Mutating an antibody Fv against a Bradyrhizobium DNA methyltransferase

The target was a site-specific, adenine-specific DNA methyltransferase from Bradyrhizobium, possibly a single domain of it.

Target sequence: MTNTDLIEQSFAIAWSVLERTGELGEPNWSANFLLDEIIERFRCGERRRLVLSNYAIDAYRRQPIKLVS

Starting Fv, with heavy chain (HC, VH) and light chain (LC, VL) each numbered sequentially: VH: QVQLQESGPGLVKPSETLSLTCTVSGYPIKRGDLWGWIRQPPGKGLEWIGSILGREITEYNPSLKTRVTISVDTSKNQFSLKLSSVTAADTAVYYCARIRRVFSFKLSRLIALFEIWGQGTMVTVSS VL: QSALTQPPSASGSPGQSVTISCTGTSSDVGLINAISWYQQHPGKAPKLMIYEVSKRHSGVPDRFSGSKSGNTASLTVSGLQAEDEADYYCSSSLNLLTHVFGGGTKLTVL

Predicted starting complex, target first:
């Protein structure tokens, strides 16, 4: 499994969780935010898929505005 | 306006290392950016060489993977290509590119595309 | 060998429409749904025209359109002009960092 696979799988988990709970705002902003958070934590040394995805979910939930009409 | 410019020797001897630099103007390279290298032998098609995400995550064309290294130098606002053990088959125009991430609703994931290209630099491998 | 197959050439007369195909060697939905198209004039760098099958890049005239059917993506150039004579490449993002190009199609304007 490559580092690319790890990042994409972590993104997919985070996306699926937030989608199922109805928390996703504008999809393009949300996707880029989640990916950027995963990359940042990966750069700091994290390699556990569920830890990366949970980090991104927690960061997303702390954002004040996520909705777009 | 973001601009990309390839630089490096136009002539490389067989068995040596081809080394190119792409200078990014009008945009500071950020930690989450995607950059790529593509080449085109004379009269032939485009071939993806490799991509880098940030400074840490690379993917390379399987046909070149053992010989390729891509790196980023944020202090110089550049990214680079090294291709070792070159032969005449490596003679080509080399392009650097900025890769754009786009969310695909249909695929429920980010996809990538070559949004901005350098003008290309010809590298000839010859004695 | 490329996962994307294009015809080596295509031609049309001024004012007509021409369609260039790009067929995946597998029925992977991710391959065809991530298709981009690039135009390359002789001696120049490729230029992004279409991405995600049918979305036009900024500044691209609407006479360039993209579509797909089954395992084939298509680039259609309507109102053909002399300046449309170029090489056209399809490409796909296999994942965020991995890419493949089709072999290219030389479009001739008669």
């Amino acid at each position: 499994m490559t580092n690319t696979d790890l990042i994409e799988q972590s993104f997919a988990i985070a996306w699926s969780v937030l989608e199922r709970t109805g928390e996703l705002g504008e999809p393009n902003w949300s996707a880029n935010f989640l990916l950027d958070e995963i990359i940042e934590r990966f750069r700091c040394g994290e390699r556990r898929r569920l830890v990366l995805s949970n980090y991104a979910i927690d960061a997303y939930r702390r954002q004040p505005i996520k909705l777009v009409s | 306006q973001v601009q990309l410019q390839e630089s490096g020797p136009g002539l490389v001897k067989p068995s040596e290392t081809l080394s190119l630099t792409c200078t990014v103007s009008g945009y500071p390279i950020k930690r989450g950016d995607l950059w790529g290298w593509i080449r085109q032998p004379p009269g032939k098609g485009l071939e993806w060489i490799g991509s880098i995400l940030g400074r840490e995550i690379t993917e390379y064309n399987p046909s070149l993977k053992t010989r390729v290294t891509i790196s980023v130098d944020t202090s110089k606002n550049q990214f680079s290509l090294k291709l070792s053990s070159v032969t005449a088959a490596d003679t080509a125009v080399y392009y650097c590119a900025r890769i754009r991430r786009v969310f695909s609703f249909k695929l429920s994931r980010l996809i990538a595309l070559f949004e901005i290209w350098g003008q290309g630099t010809m590298v000839t491998v010859s004695s | 060998q490329s996962a994307l197959t294009q015809p080596p050439s295509a031609s049309g007369s001024p004012g007509q429409s021409v369609t260039i195909s790009c067929t995946g060697t597998s029925s992977d939905v991710g391959l065809i749904n991530a298709i981009s198209w690039y135009q390359q004039h002789p001696g120049k760098a490729p230029k992004l025209m279409i991405y995600e099958v049918s979305k036009r890049h900024s500044g691209v005239p609407d006479r360039f359109s993209g579509s797909k059917s089954g395992n084939t993506a298509s680039l259609t150039v309507s109102g053909l002009q002399a300046e449309d004579e170029a090489d056209y490449y399809c490409s796909s993002s296999l994942n965020l960092l991995t890419h493949v190009f089709g072999g290219g199609t030389k479009l001739t304007v008669l």

No experiment backs the structures or binding outcomes described here; all are computed predictions.

The first mutant combined HC L53F, E56I and F103E with LC L97I. HC L53 had packed on target I39, HC E56 on R43 and LC L97 on T4, while HC F103 lay against W15, P27, N28 and A31. The mutant was predicted to bind far more weakly than the starting design and had no reliable pose. A carboxylate on the largely nonpolar patch under HC F103 may have been costly, but no mutation could be singled out.

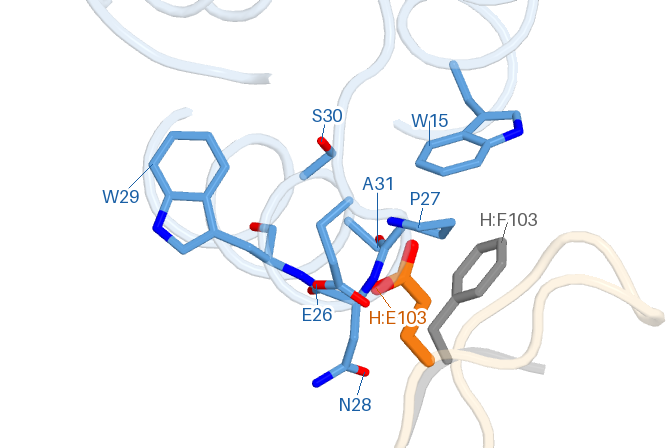
HC F103E overlaid on the earlier pose near target W15, P27, N28 and A31, with the old side chain gray, the new one orange and target residues blue. Each close-up shows one of several predicted models, with close polar atoms joined by dashes; the description keeps to bonds found in a majority of the models.

Next came HC L53I, I57P, F103W and L110Y. HC L53 and F103 had the contacts just described, I57 touched target N3, I7 and F42, and L110 covered A31 and L35. Together the mutations were predicted to impair binding. HC P57 lost target N3, and HC W103 reached F11 but gave up P27 and N28, including a backbone hydrogen bond. New hydrogen bonds, among them HC Y110 to target A31 and N32, apparently did not compensate.

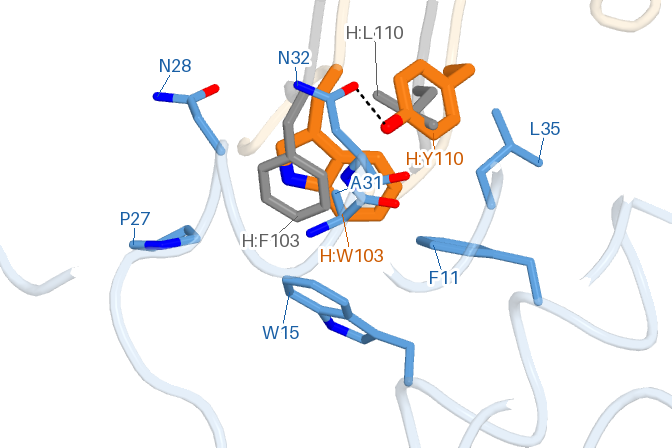
HC F103W and L110Y beside target F11, W15, N28, A31, N32 and L35.

HC L110K alone replaced the leucine resting on target A31 and L35. It was predicted to impair binding severely, and no pose could be trusted. These nonpolar helix residues probably offered nothing to repay the cost of burying a charge.

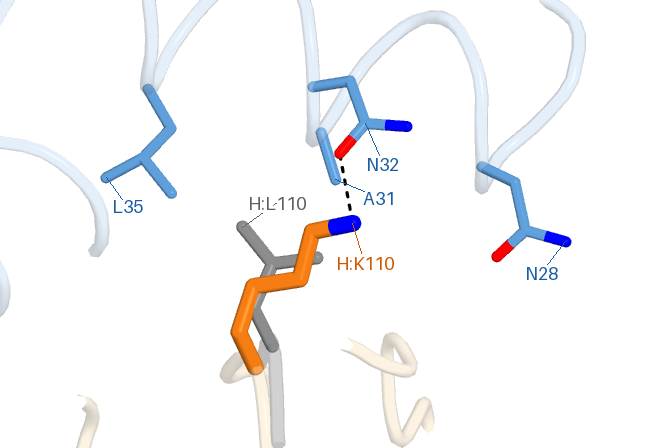
HC L110K near target N28, A31, N32 and L35.

LC N33D changed a CDR-L1 residue with no steady target contact. Predicted binding was essentially unchanged. The aspartate also stayed clear of the target, and the starting design remained the current lead.

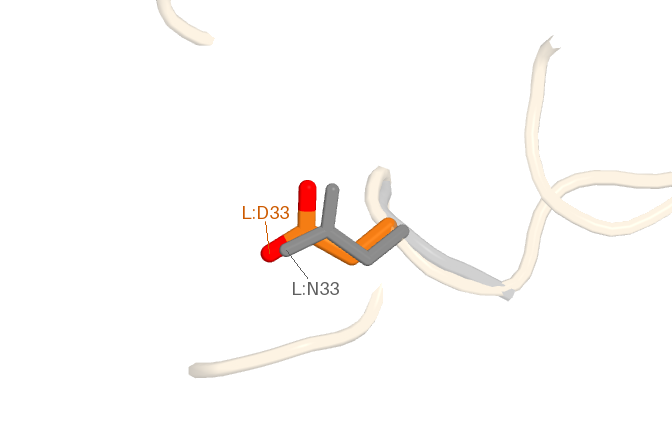
LC N33D, with no target residue near enough to draw.

HC G32A added a methyl group in CDR-H1, where the glycine had made no stable contact. This mutant was predicted to bind more tightly and became the current lead. The alanine packed on target D36 and I39, suggesting that it filled a small gap against the helix. HC E56 also moved from target R43 to pack on F42 and form a salt bridge with R47.

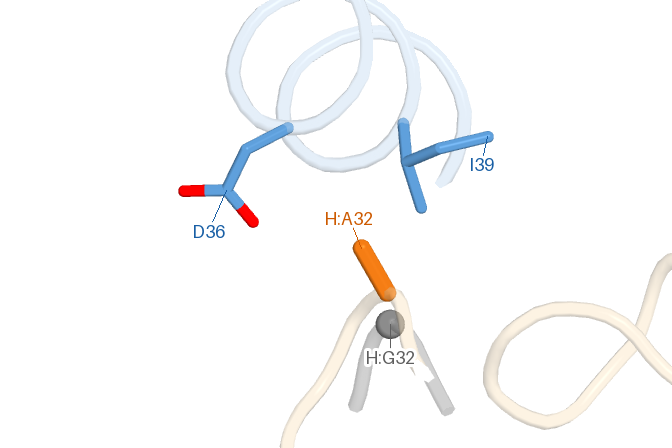
HC G32A beside target D36 and I39.

The following mutant carried HC R31D, A32G and F103M with LC N95Y. In the current lead, HC R31 formed salt bridges with target D36 and E40, HC A32 touched D36 and I39, HC F103 packed on F11, W15 and A31, and LC N95 only grazed T4 and E8. Much weaker binding was predicted. HC D31 paired with target R43 instead of the acids, and the restored glycine scarcely reached the helix. HC M103 kept the phenylalanine's partners and LC Y95 packed on target E8, so the CDR-H1 losses were the likelier cause.

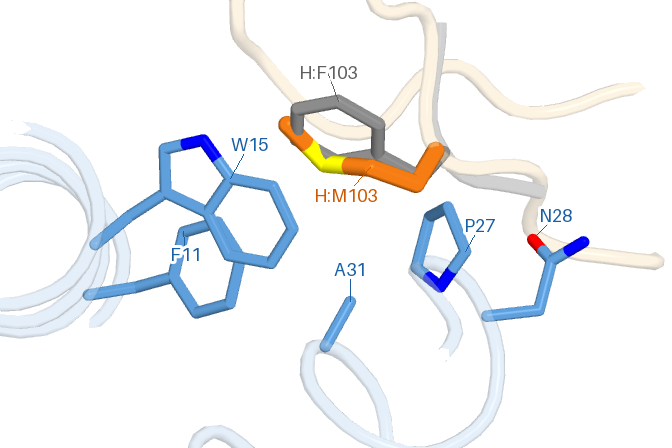
HC F103M among target F11, W15, P27, N28 and A31.

HC E56I, S108R and L113V were then combined with LC N33D. Of the old residues, only HC E56 held steady contacts, with target F42 and R47. The set was predicted to improve binding, and all of it passed into the current lead. HC I56 packed on target F42 and R43, HC R108 made a salt bridge with E19, and HC G54 gained a backbone hydrogen bond to R43. HC V113 and LC D33 stayed off the target. Either the nonpolar packing or the new charge pair could have accounted for the gain.

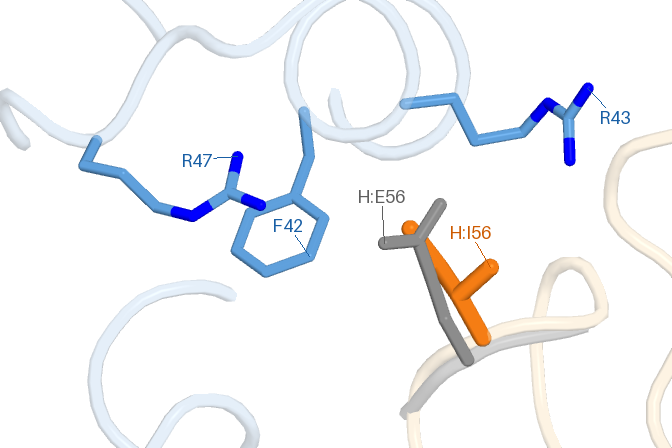
HC E56I beside target F42, R43 and R47.

HC L53I, now by itself, swapped the leucine on target I39 for its isomer. Predicted binding hardly moved, and leucine was retained. The isoleucine also packed on I39, so the site seemed to accept either aliphatic shape.

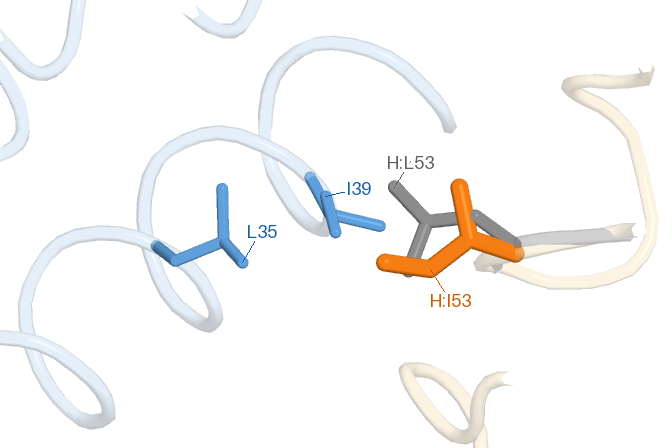
HC L53I near target L35 and I39.

LC L31I altered another CDR-L1 residue lacking a steady contact. The mutant was predicted to bind about as well as the current lead and was not kept. The isoleucine likewise found no partner.

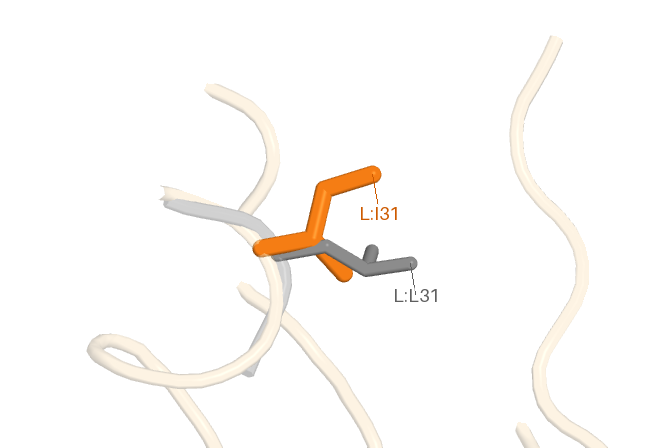
LC L31I, with the target too distant to be drawn.

HC L53Y put an aromatic ring in place of the leucine on target I39. A large loss of binding was predicted. The tyrosine packed on target L35 and I39 and hydrogen-bonded to D36, but HC A32 lost its packing on I39 and HC R31 its packing on E40. The ring probably crowded these neighbors, which would also fit the earlier mutant containing HC L53F.

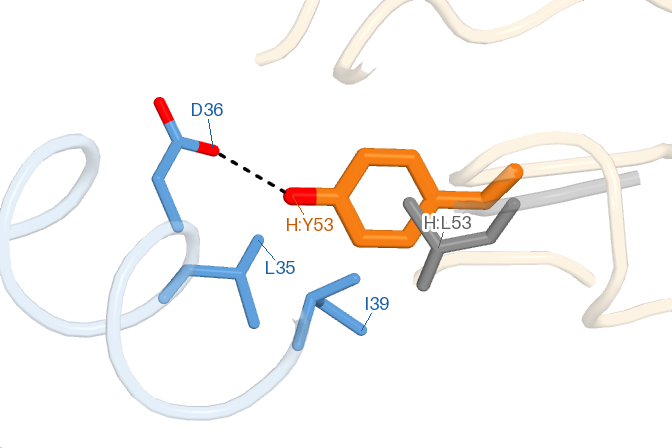
HC L53Y against target L35, D36 and I39.

Another mutant joined HC G54D and I56G to LC L96V and L97Y. HC G54 had made a backbone hydrogen bond to target R43, and HC I56 had packed on F42 and R43. LC L96 touched target E8 and L35, with a backbone hydrogen bond to E8, and LC L97 rested on T4. This combination was predicted to bind far more weakly. HC D54 formed a salt bridge with target R43 and LC Y97 kept T4, but HC G56 lost its contacts and LC V96 merely brushed E8. Shortening those side chains plausibly removed too much packing.

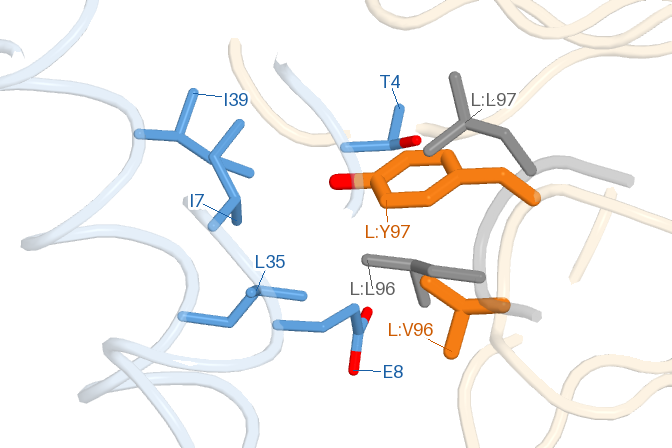
LC L97Y and L96V near target T4, I7, E8, L35 and I39.

HC I56R, R101Y and F103Y came next, with LC L96P. HC R101 had hydrogen-bonded to target N32, packed on L35 and formed a salt bridge with D36. HC I56 touched target F42 and R43, HC F103 the patch around W15, and LC L96 both E8 and L35. The mutations were predicted to impair binding greatly and yielded no dependable pose. Possible causes included removing the salt bridge, placing an arginine beside target R43, and introducing a proline, whose backbone cannot donate a hydrogen bond.

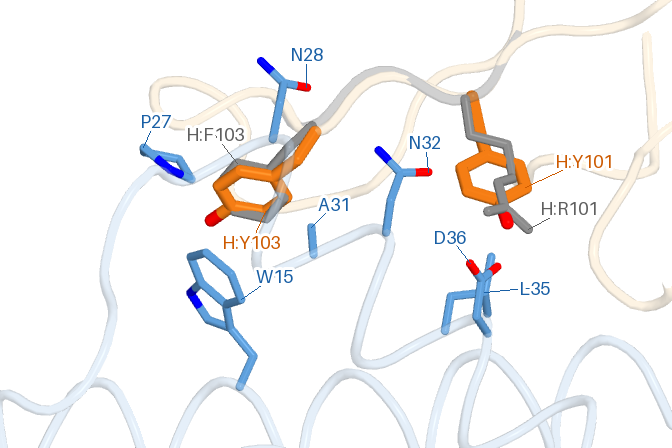
HC F103Y and R101Y overlaid on the earlier pose, near target W15, N28, N32, L35 and D36.

LC H99T changed a CDR-L3 residue with no steady target contact. Tighter binding was predicted, and the mutant became the current lead. The threonine made no steady contact either, while HC R101 gained packing on target N32 and HC R31 lost packing on E40. These shifts did not explain the gain, which may have come indirectly through loop shape.

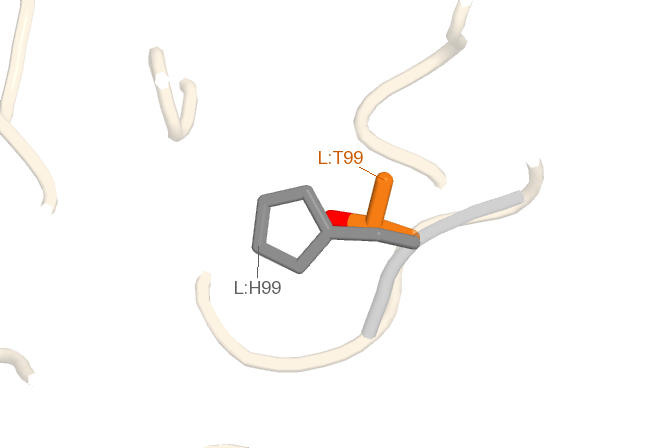
LC H99T, with no target residue within drawing range.

LC L96K replaced the leucine that packed on target L35 and hydrogen-bonded through its backbone to E8. It was predicted to bind much more weakly. The lysine kept that bond but touched target D5 instead of L35. HC A32 also lost target I39, and HC R101 lost some of its contact with N32. Together with the valine and proline mutants, this suggested that the leucine's reach to L35 helped seat the antibody.

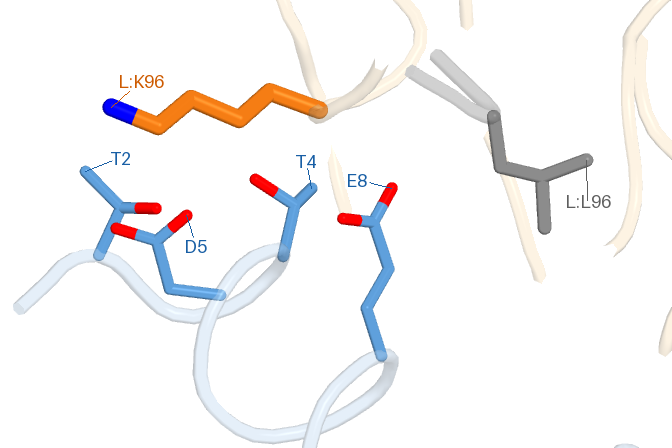
LC L96K near target T2, T4, D5 and E8, with the old binder overlaid on the new pose.

HC R55G, I56E and V113I were tried with LC L31I. HC R55 sat close to the like charge of target R43, HC I56 packed on F42 and R43, and the other residues had no steady contacts. Predicted binding stayed level, and the current lead stood. HC E56 gave up target F42 but made a salt bridge with R43. The glycine removed the like-charge pairing at HC 55, although HC R31 now approached target R43, so gains and losses may have canceled.

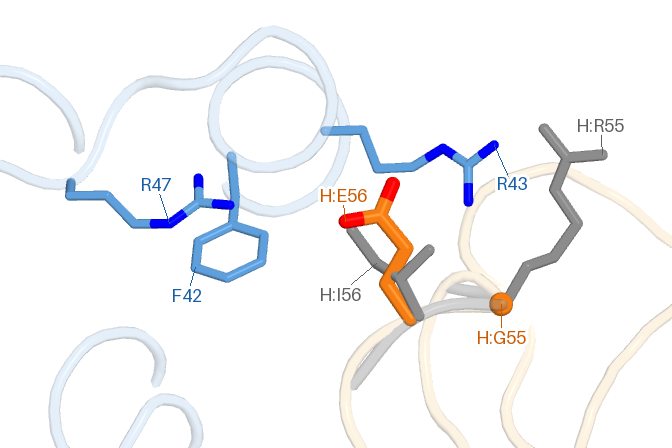
HC I56E and R55G beside target F42, R43 and R47.

HC F103L replaced the ring that packed on target F11, W15, P27, N28 and A31. This mutation was predicted to impair binding. The leucine kept the backbone hydrogen bond to target N28 but no longer packed on F11 or N28, and HC R101 loosened its hold on N32. Leucine probably filled the patch less well than phenylalanine.

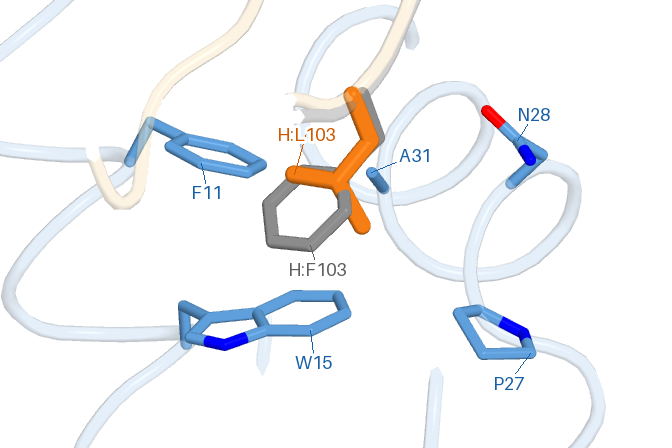
HC F103L among target F11, W15, P27, N28 and A31.

The best design overall was the lead reached with LC H99T, carrying HC G32A, E56I, S108R and L113V and LC N33D and H99T. It was predicted to bind far more tightly than the starting Fv, with a confidently modelled interface.

Final sequence: VH: QVQLQESGPGLVKPSETLSLTCTVSGYPIKRADLWGWIRQPPGKGLEWIGSILGRIITEYNPSLKTRVTISVDTSKNQFSLKLSSVTAADTAVYYCARIRRVFSFKLRRLIAVFEIWGQGTMVTVSS VL: QSALTQPPSASGSPGQSVTISCTGTSSDVGLIDAISWYQQHPGKAPKLMIYEVSKRHSGVPDRFSGSKSGNTASLTVSGLQAEDEADYYCSSSLNLLTTVFGGGTKLTVL

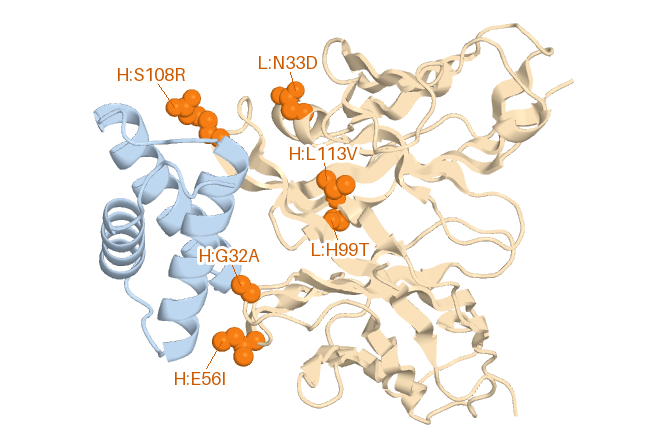
The final complex, with the target pale blue, the binder pale orange and side chains that differ from the start as orange spheres.

The predictions favored close-fitting nonpolar side chains along the target's helices: phenylalanine at HC 103 against F11, W15 and A31, leucines at HC 110 and LC 96 against L35, and alanine at HC 32 with leucine or isoleucine at HC 53 against I39. Isoleucines at HC 56 and 57 covered target F42, though glutamate remained a plausible alternative at HC 56. Arginines at HC 31, 101 and 108 met target E40, D36 and E19, and HC E59 hydrogen-bonded to T4, but none of these was tested alone.

The clearest things to avoid, by these predictions, were lysine at HC 110 or LC 96, tyrosine at HC 53 and leucine at HC 103. Mutants that gained a hydrogen bond or salt bridge while losing established packing were generally predicted to bind no better, and often much more weakly.